The target is the nucleoid-associated protein Lepil_2774 from Leptonema illini: MSDMMKNLGNLKQQMGQLKETVEKITAEADAGGGMVKAVANGEGRLISLKLDPKLMNEKDREMAEDLIVTAINKAADKARKQAEKEMKSLMGIPGMDKLFR

The starting binder is a nanobody of 125 residues: QVQLQESGGGLVQPGGSLRLSCAASGFTFSYVIMGWFRQAPGKEREFVAASNWSGSSTNYADSVKGRFTISTDNAKNTVYLQMNSLNSGDTAVYYCAALVLDFGSSDGNPGFVYWGQGTQVTVSS

Computed backbone of the complex, before any changes:
Amino acid sequence: MSDMMKNLGNLKQQMGQLKETVEKITAEADAGGGMVKAVANGEGRLISLKLDPKLMNEKDREMAEDLIVTAINKAADKARKQAEKEMKSLMGIPGMDKLFR
Amino acid sequence: QVQLQESGGGLVQPGGSLRLSCAASGFTFSYVIMGWFRQAPGKEREFVAASNWSGSSTNYADSVKGRFTISTDNAKNTVYLQMNSLNSGDTAVYYCAALVLDFGSSDGNPGFVYWGQGTQVTVSS
């Protein structure tokens, strides 16, 4: 009983530490040769978006929208891949199967 | 919304093998741990195996170590359970489960658990 309770406490603490780590992980990606740059974090939140002023005109609007989506998705994917490396430690925790309850 | 569908169950003789599949859909940008559980008649559901989505880390119940292997195919959004050296104690309904981690929860809730409908595995002579 006390070993099970201790293991559950460790799991909760490790989940909290993992959340903090994932929030701090960021990744940058660009599209259009650097005309759009995006930064996202491991939770999938967009942190920043920067556009080259050249894109601020009517004729380039559809291209700009495509590049923005591309840059955001690339940044999010990079951040998620990095965050997944931090998830490996969760599988080794005793009692992890009890998270399925 | 997350949906899990198991397949591959059936009747097999002792010492035989089966491969279970779990098709998963509805995942978007989630951190997921996949698991297999089983429930024999009159018994509680028990853990069998788990894997992170990439397949790089796994965990097994002692009763199946060395006989069962969990694996993933991310391109097909599918998780497998290879079951070898089956015996009568392995007869059960096998369930696929997904733990979808939610880091945005303020209550410390680790996430949501989704279950498949189950697939019957029967080992008989």
């Amino acid at each position: 009983m006390s070993d099970m309770m201790k293991n559950l406490g460790n799991l909760k603490q490790q989940m909290g530490q993992l959340k903090e780590t994932v929030e701090k992980i960021t990744a940058e990606a660009d599209a259009g040769g650097g005309m759009v740059k995006a930064v996202a974090n491991g939770e999938g939140r967009l942190i920043s978006l920067k556009l080259d002023p050249k894109l601020m005109n009517e004729k380039d609007r559809e291209m700009a929208e495509d590049l923005i989506v591309t840059a955001i998705n690339k940044a999010a994917d990079k951040a998620r891949k990095q965050a997944e490396k931090e998830m490996k430690s969760l599988m080794g925790i005793p009692g992890m199967d009890k998270l399925f309850r | 919304q997350v949906q899990l569908q198991e397949s591959g169950g059936g009747l097999v003789q002792p010492g035989g093998s089966l491969r279970l599949s779990c098709a998963a859909s509805g995942f978007t940008f989630s951190y997921v741990i996949m698991g297999w559980f089983r429930q024999a008649p009159g018994k509680e559901r028990e853990f069998v195996a788990a894997s992170n989505w990439s397949g790089s880390s796994t965990n097994y119940a002692d009763s199946v170590k060395g006989r069962f292997t969990i694996s993933t195919d991310n391109a097909k959004n599918t998780v497998y359970l290879q079951m070898n050296s089956l015996n009568s104690g392995d007869t059960a309904v096998y369930y696929c489960a997904a733990l979808v981690l939610d880091f945005g929860s303020s209550d410390g809730n680790p996430g949501f658990v989704y279950w498949g409908q189950g697939t019957q595995v029967t080992v008989s002579s």

The site is largely helical. The target presents a hydrophobic surface of Met87, Leu90, Met91, Met96, Leu99 and Phe100, with charged residues such as Lys19, Glu84 and Arg101 around it. All three of the nanobody's complementarity-determining regions (CDRs) contact the site, as does part of its framework. Residues are numbered sequentially along each chain, not by an antibody scheme.

Structures and outcomes alike are computational: a prediction, not an assay, decides each comparison. Each trial alters the current lead, the best nanobody so far, and is judged against it.

## Trial 1: position 30

The first trial puts glutamine in place of Ser30, a CDR1 residue that only grazes the target's Arg80. Predicted affinity is essentially unchanged. Glutamine grazes the same arginine, so a longer neutral side chain seems to offer little here, and the starting design remains the current lead.

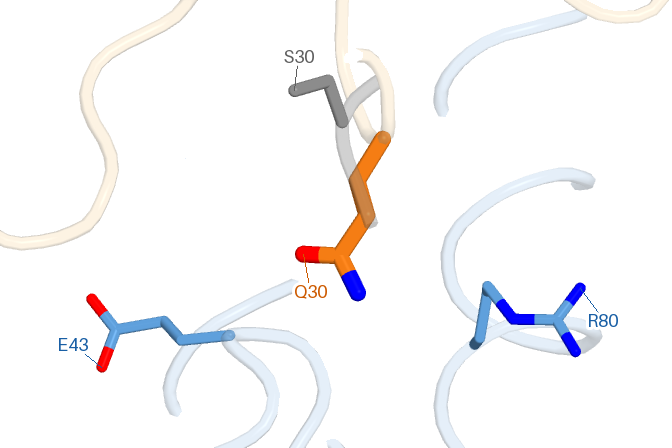
Glutamine in place of Ser30 near target Glu43 and Arg80, with the old side chain gray, the new one orange and target residues blue. The close-ups each come from a single predicted structure, whose polar contacts are dashed; the text follows the consensus of the predictions, so the two can differ.

## Trial 2: positions 31 and 113

Aspartate goes in place of Tyr31, and tyrosine in place of Val113. In CDR1, Tyr31 packs against target Arg80, Ala83 and Met87 and hydrogen-bonds to the Gly42 backbone; in CDR3, Val113 rests on target Phe100. Predicted binding is weaker, with no reliable placement of the nanobody. Losing the ring at 31 could be responsible, as could crowding at 113.

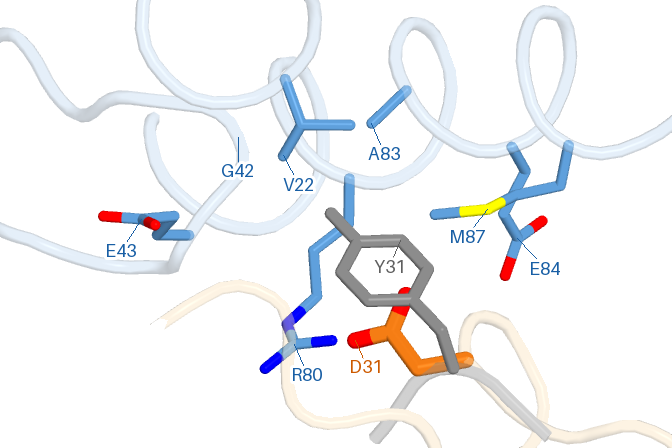
Aspartate in place of Tyr31, laid onto the earlier pose near target Gly42, Arg80, Ala83 and Met87.

## Trial 3: position 101

Here tyrosine stands in place of Leu101, a CDR3 residue in light contact with target Met15, Met87 and Leu90. Predicted affinity decreases, and the modelled binding geometry becomes uncertain. A rigid ring with a polar tip may fit poorly among these nonpolar side chains.

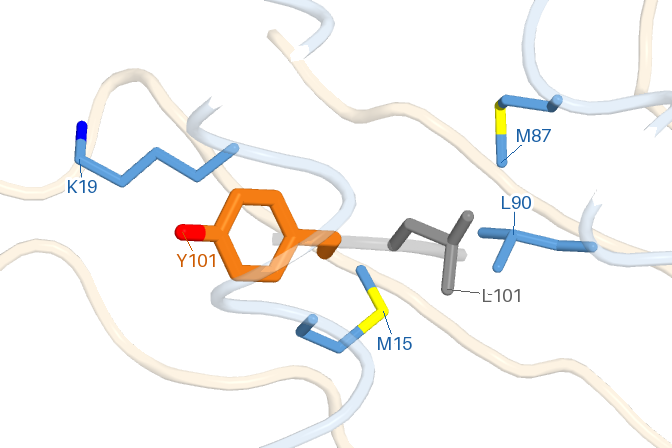
Tyrosine in place of Leu101 near target Met15, Lys19, Met87 and Leu90.

## Trial 4: position 112

Leucine is tried in place of Phe112, which lies in CDR3 without any consistent target contact. Predicted binding stays about the same. Leucine also makes no lasting contact, which probably explains the indifference, and the current lead is retained.

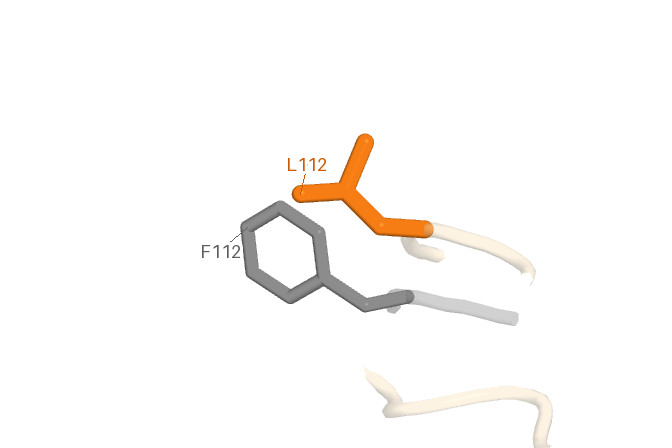
Leucine in place of Phe112, with no target residue close enough to draw.

## Trial 5: positions 35 and 50

This trial pairs tryptophan in place of Gly35 with methionine in place of Ala50. Gly35 in CDR1 brushes target Phe100, and Ala50 in CDR2 packs against target Met96. The pair lowers predicted affinity and leaves no trustworthy model of the complex. Both substitutions add bulk where the target already lies close, so either may hold the surfaces apart.

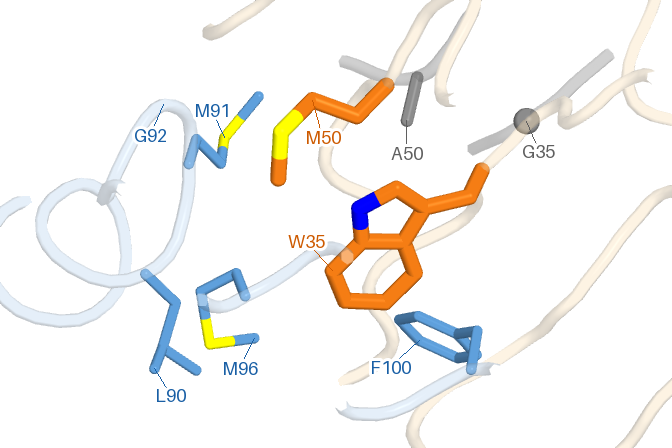
Tryptophan in place of Gly35 and methionine in place of Ala50, near target Met91, Met96 and Phe100.

## Trial 6: positions 35 and 105

Alanine goes in place of Gly35, beside target Phe100, and threonine in place of Ser105, a CDR3 residue with no regular partner. There is no appreciable change in predicted affinity. Ala35 packs against the target's ring and Thr105 just reaches target Lys19. An extra methyl group appears tolerable at each position, but neither is carried forward.

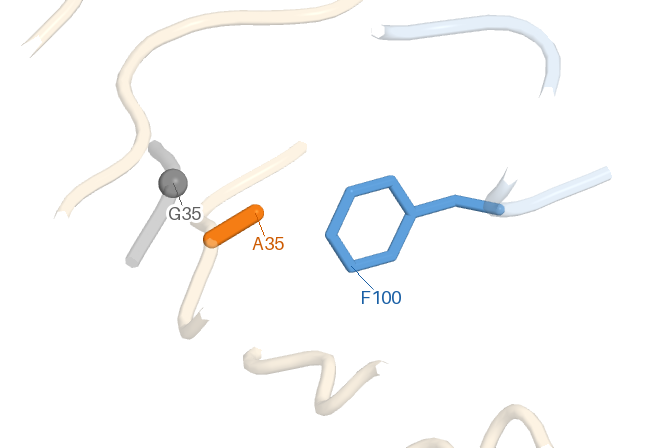
Alanine in place of Gly35 beside target Phe100.

## Trial 7: positions 58 and 59

Two CDR2 neighbors change, with leucine in place of Thr58 and glutamate in place of Asn59. Thr58 skims target Met91, while Asn59 hydrogen-bonds to that residue's backbone and packs against target Met96. Binding is predicted to be weaker, and the variant finds no dependable orientation. Glutamate lacks asparagine's hydrogen-bond donor and brings charge beside two methionines, a plausible cost, although Leu58 may contribute.

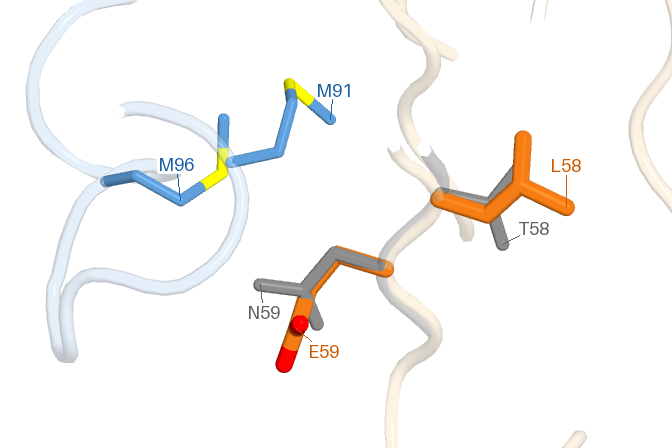
Leucine in place of Thr58 and glutamate in place of Asn59, laid onto the earlier pose near target Met91 and Met96.

## Trial 8: position 113

Threonine is introduced in place of Val113, which packs against target Phe100. Predicted affinity increases, and the variant becomes the current lead. Thr113 keeps that packing and adds a hydrogen bond to the backbone of target Arg101. Threonine has nearly the shape of valine, with a hydroxyl replacing one methyl, so it probably supplies a polar contact without disturbing the fit.

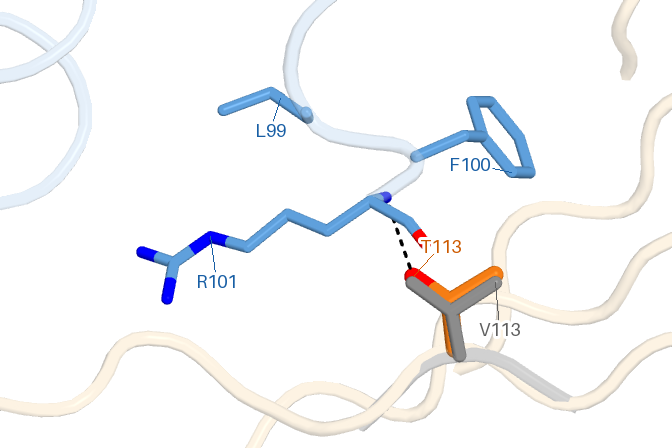
Threonine in place of Val113 near target Leu99, Phe100 and Arg101.

## Trial 9: positions 52 and 101

The substitutions are leucine in place of Asn52 and isoleucine in place of Leu101. Asn52 in CDR2 hydrogen-bonds to target Glu84, and Leu101 in this lead packs against target Met87. Predicted binding is stronger, so both are carried forward.

Leu52 gives up the hydrogen bond but lies against target Met87, Lys88 and Met91, while Ile101 makes only light contact with target Met15 and Met87. Covering the methionines and the hydrocarbon stem of lysine may outweigh an exposed hydrogen bond, though the credit cannot be assigned to either substitution alone.

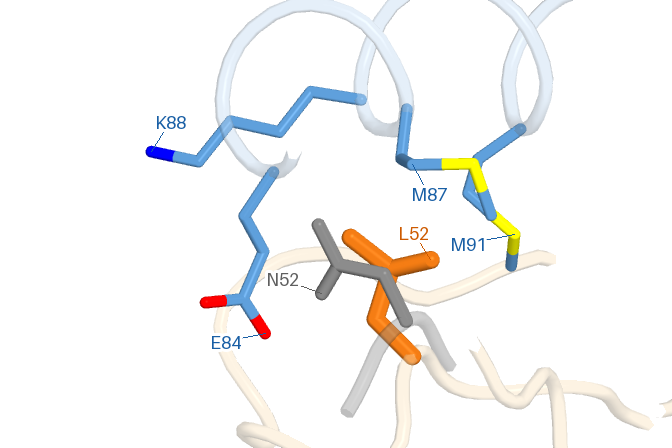
Leucine in place of Asn52 near target Glu84, Met87, Lys88 and Met91.

## Trial 10: positions 30 and 103

Aspartate goes in place of Ser30, at the edge of target Arg80, and isoleucine in place of Phe103, a CDR3 residue lying against target Leu18, Lys19 and Val22. Predicted affinity rises, making this the current lead.

Ile103 packs against target Lys19, Val22 and Glu43. The nanobody's Ser56 and Gly104 gain hydrogen bonds to target Glu84 and Glu23, respectively, while Thr113 loses its bond to target Arg101. Asp30 hardly touches the target's Arg80, but opposite charges can attract at a distance. This trial cannot separate the two substitutions.

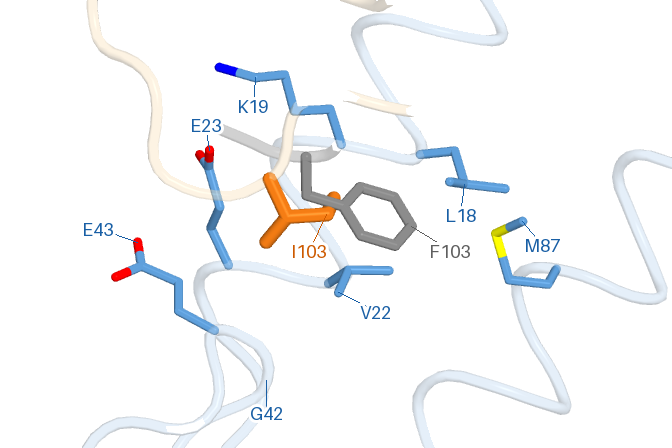
Isoleucine in place of Phe103 near target Leu18, Lys19, Val22 and Glu43.

## Trial 11: positions 52 and 59

Glutamate is tried in place of Leu52, together with isoleucine in place of Asn59. The leucine covers target Met87, Lys88 and Met91, and the asparagine hydrogen-bonds to the target's Met91 backbone. The result is a decrease in predicted affinity.

Glu52 loses contact with target Met87, and the nanobody's Ser54 and Ser56 lose their bonds to target Glu84. Ile59 packs against target Met91 and Met96 but has no side-chain hydrogen-bonding group. Charge on a nonpolar patch and the missing hydrogen bonds are both plausible causes.

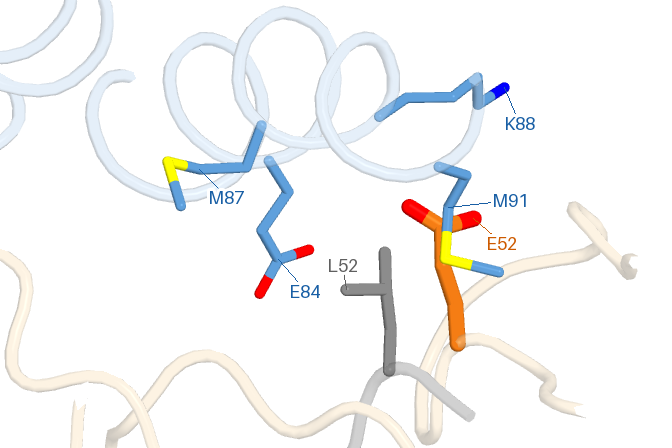
Glutamate in place of Leu52 near target Glu84, Met87, Lys88 and Met91.

## Trial 12: positions 34 and 103

This variant has tryptophan in place of Met34, a CDR1 residue scarcely touching target Phe100, and tyrosine in place of Ile103, which meets target Lys19, Val22 and Glu43. Predicted binding weakens. Both new residues keep the same partners, so their own contacts do not explain the result. Position 34 usually faces the nanobody's core, where tryptophan might distort CDR1; consistent with this, Tyr31 and Ile33 lose some of their packing.

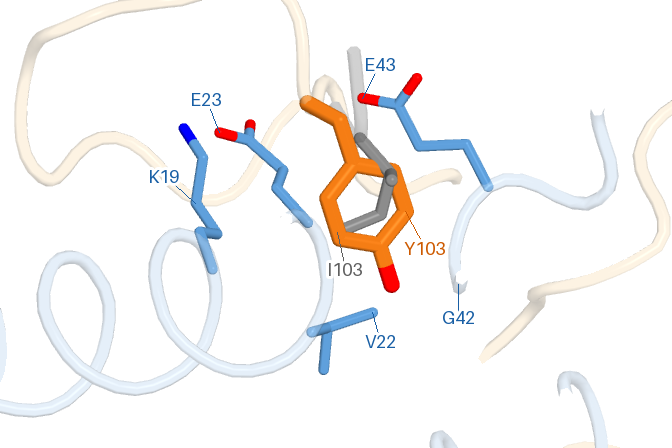
Tyrosine in place of Ile103 near target Lys19, Val22 and Glu43.

## Trial 13: positions 102 and 105

In CDR3, phenylalanine goes in place of Asp102 and leucine in place of Ser105. Asp102 grazes target Lys19 and Glu23, and the Ser105 backbone now hydrogen-bonds to that lysine. Affinity is predicted to decrease. Phe102 only skims the lysine, while Leu105 loses the bond and lies against target Glu43. Two nonpolar side chains are probably a poor match for this charged edge.

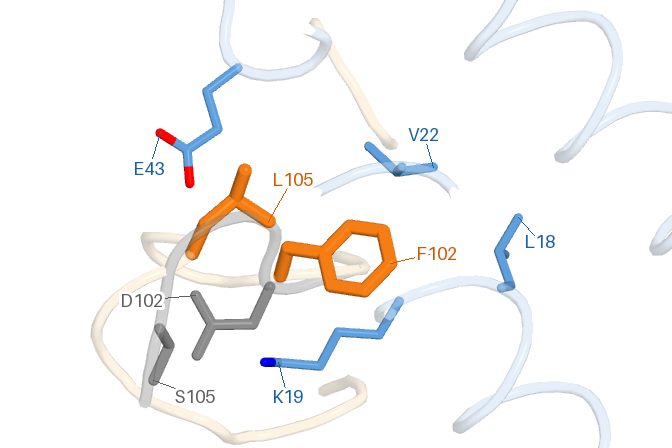
Phenylalanine in place of Asp102 and leucine in place of Ser105, near target Lys19, Val22 and Glu43.

## Trial 14: positions 52 and 113

Isoleucine is used twice, in place of Leu52 and in place of Thr113. Leu52 spans target Met87, Lys88 and Met91; Thr113 packs against target Phe100 and, in this lead, hydrogen-bonds to its backbone. Weaker binding is predicted.

Ile52 retains target Met91 but trades Met87 and Lys88 for Glu84. Ile113 packs against target Leu11 and Phe100 without the hydrogen bond. Either the altered branching at 52 or the missing hydroxyl at 113 could account for the loss.

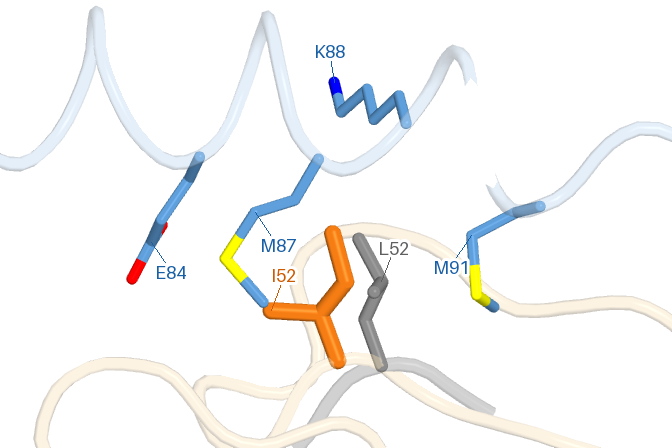
Isoleucine in place of Leu52 near target Glu84, Met87, Lys88 and Met91.

## Trial 15: position 103

Phenylalanine returns in place of Ile103, which contacts target Lys19, Val22 and Glu43. Predicted affinity holds about level, and the current lead keeps its isoleucine. The ring meets the same three residues, so either hydrophobic side chain seems to serve. Because this variant still carries Asp30, it also suggests that the aspartate supplied most of the gain in trial 10.

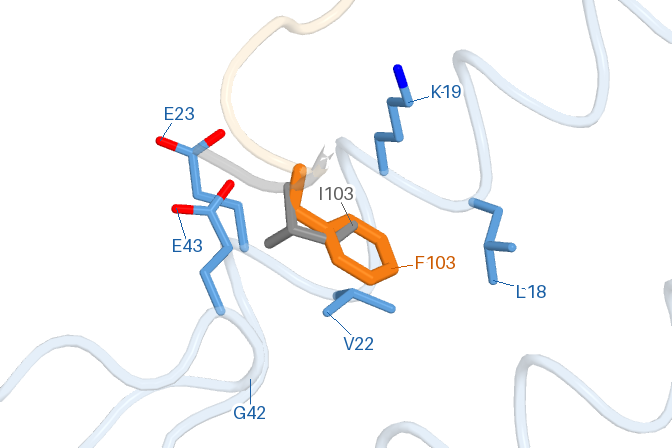
Phenylalanine in place of Ile103 near target Lys19, Val22 and Glu43.

## Trial 16: positions 33 and 52

Methionine goes in place of Ile33 and glycine in place of Leu52. Ile33 in CDR1 packs against target Leu90, Met91, Met96 and Phe100, and Leu52 against target Met87, Lys88 and Met91. Predicted affinity decreases sharply.

Met33 gains target Met87 but loses Leu90 and Met96, and Gly52, having no side chain, makes only faint contact. Together the substitutions probably leave the central hydrophobic surface poorly covered.

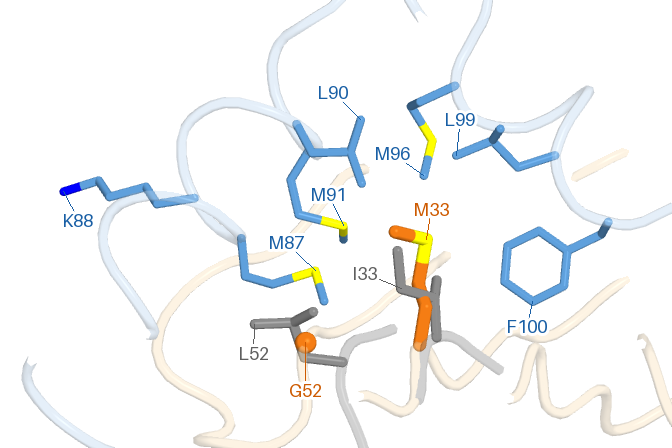
Methionine in place of Ile33 and glycine in place of Leu52, near target Met87, Leu90, Met91, Met96 and Phe100.

## Trial 17: positions 59 and 105

The trial combines tyrosine in place of Asn59, which hydrogen-bonds to the target's Met91 backbone, with arginine in place of Ser105, whose backbone bonds to target Lys19. Predicted binding is much weaker.

Tyr59 packs against target Met91 and Met96 without the hydrogen bond. Arg105 has no stable contact and may be repelled by the lysine. Every replacement of Asn59 has accompanied a loss, though always alongside a second substitution.

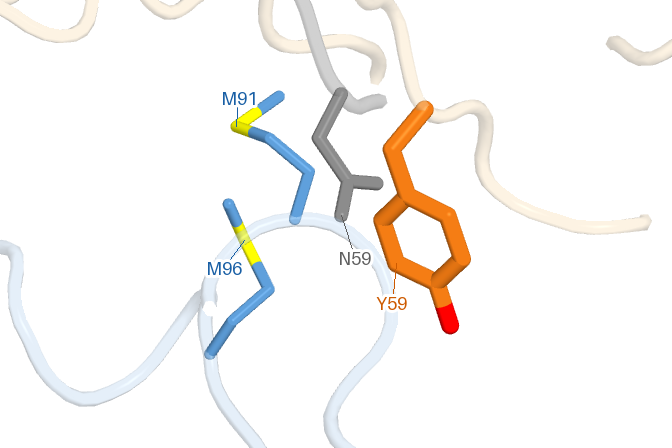
Tyrosine in place of Asn59 near target Met91 and Met96.

## Trial 18: positions 35 and 57

Arginine stands in place of Gly35, next to target Phe100, and asparagine in place of Ser57, a CDR2 residue resting on target Met91. A large decrease in predicted affinity follows.

Arg35 and Asn57 hydrogen-bond to the backbones of target Arg101 and Lys88, respectively, but the nanobody's Ile33, Phe47 and Ser56 each lose a contact. A long, charged side chain at 35 may displace the target, although Asn57 could share the blame. New hydrogen bonds need not mean a better interface.

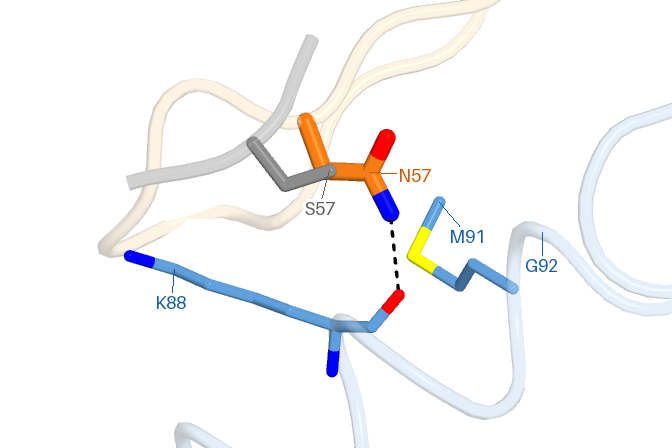
Asparagine in place of Ser57 near target Lys88, Met91 and Gly92.

## Trial 19: positions 31 and 103

Tryptophan goes in place of Tyr31, and phenylalanine in place of Ile103. Tyr31 packs against target Val22, Ala83 and Met87 and hydrogen-bonds to the Gly42 backbone; Ile103 meets target Lys19, Val22 and Glu43. Predicted binding is stronger, and the variant becomes the current lead.

Trp31 preserves the hydrogen bond and spreads across target Arg80, Ala83, Glu84 and Met87, while Phe103 adds contact with target Glu23. Since Phe103 alone made little difference in trial 15, tryptophan is the likely source of the gain. Its broader ring can cover more of the helix while still offering a hydrogen-bond donor.

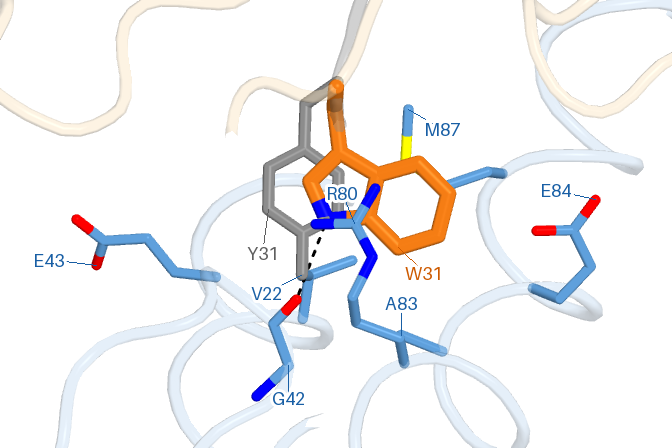
Tryptophan in place of Tyr31 near target Gly42, Arg80, Ala83, Glu84 and Met87.

## What the target favors

The best design overall is the variant from trial 19: QVQLQESGGGLVQPGGSLRLSCAASGFTFDWVIMGWFRQAPGKEREFVAASLWSGSSTNYADSVKGRFTISTDNAKNTVYLQMNSLNSGDTAVYYCAALVIDFGSSDGNPGFTYWGQGTQVTVSS

It differs from the starting nanobody by Asp30, Trp31, Leu52, Ile101 and Thr113. Its predicted binding is much stronger, and its interface is modelled with confidence.

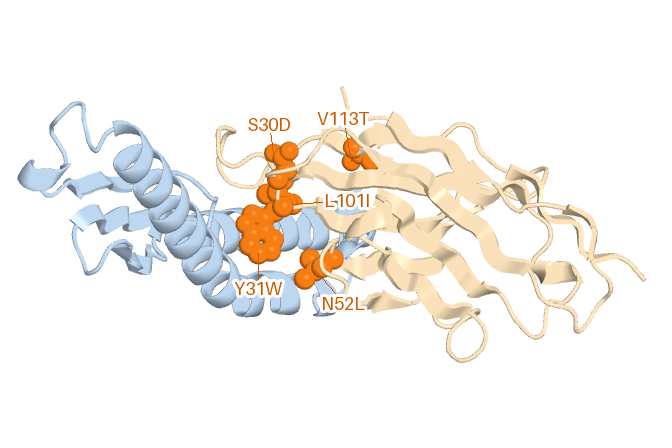
The final complex, with the target pale blue, the nanobody pale orange and side chains that differ from the start as orange spheres.

The predictions favor close, nonpolar coverage of the target's methionines and Phe100. The nanobody's Ile33 and Leu52 cover the helix bearing target Met91, and its Phe37, Ala97, Leu99 and Trp115 gather around target Phe100. Position 31 suits a broad aromatic residue that can hydrogen-bond to target Gly42, position 101 an aliphatic residue, and position 103 either phenylalanine or isoleucine.

Around this center, the predictions favor compact polar residues on the nanobody: Thr113 and probably Asn59 for the target's backbone, Ser54 and Ser56 for target Glu84, Ser105 for target Lys19, and probably Asp30 near target Arg80.

They disfavor tyrosine at nanobody position 101. On the less certain evidence of paired substitutions, they also disfavor bulk at 34, 35 and 50, charge or lost packing at 31 and 52, and large replacements for the polar residues facing target Lys19.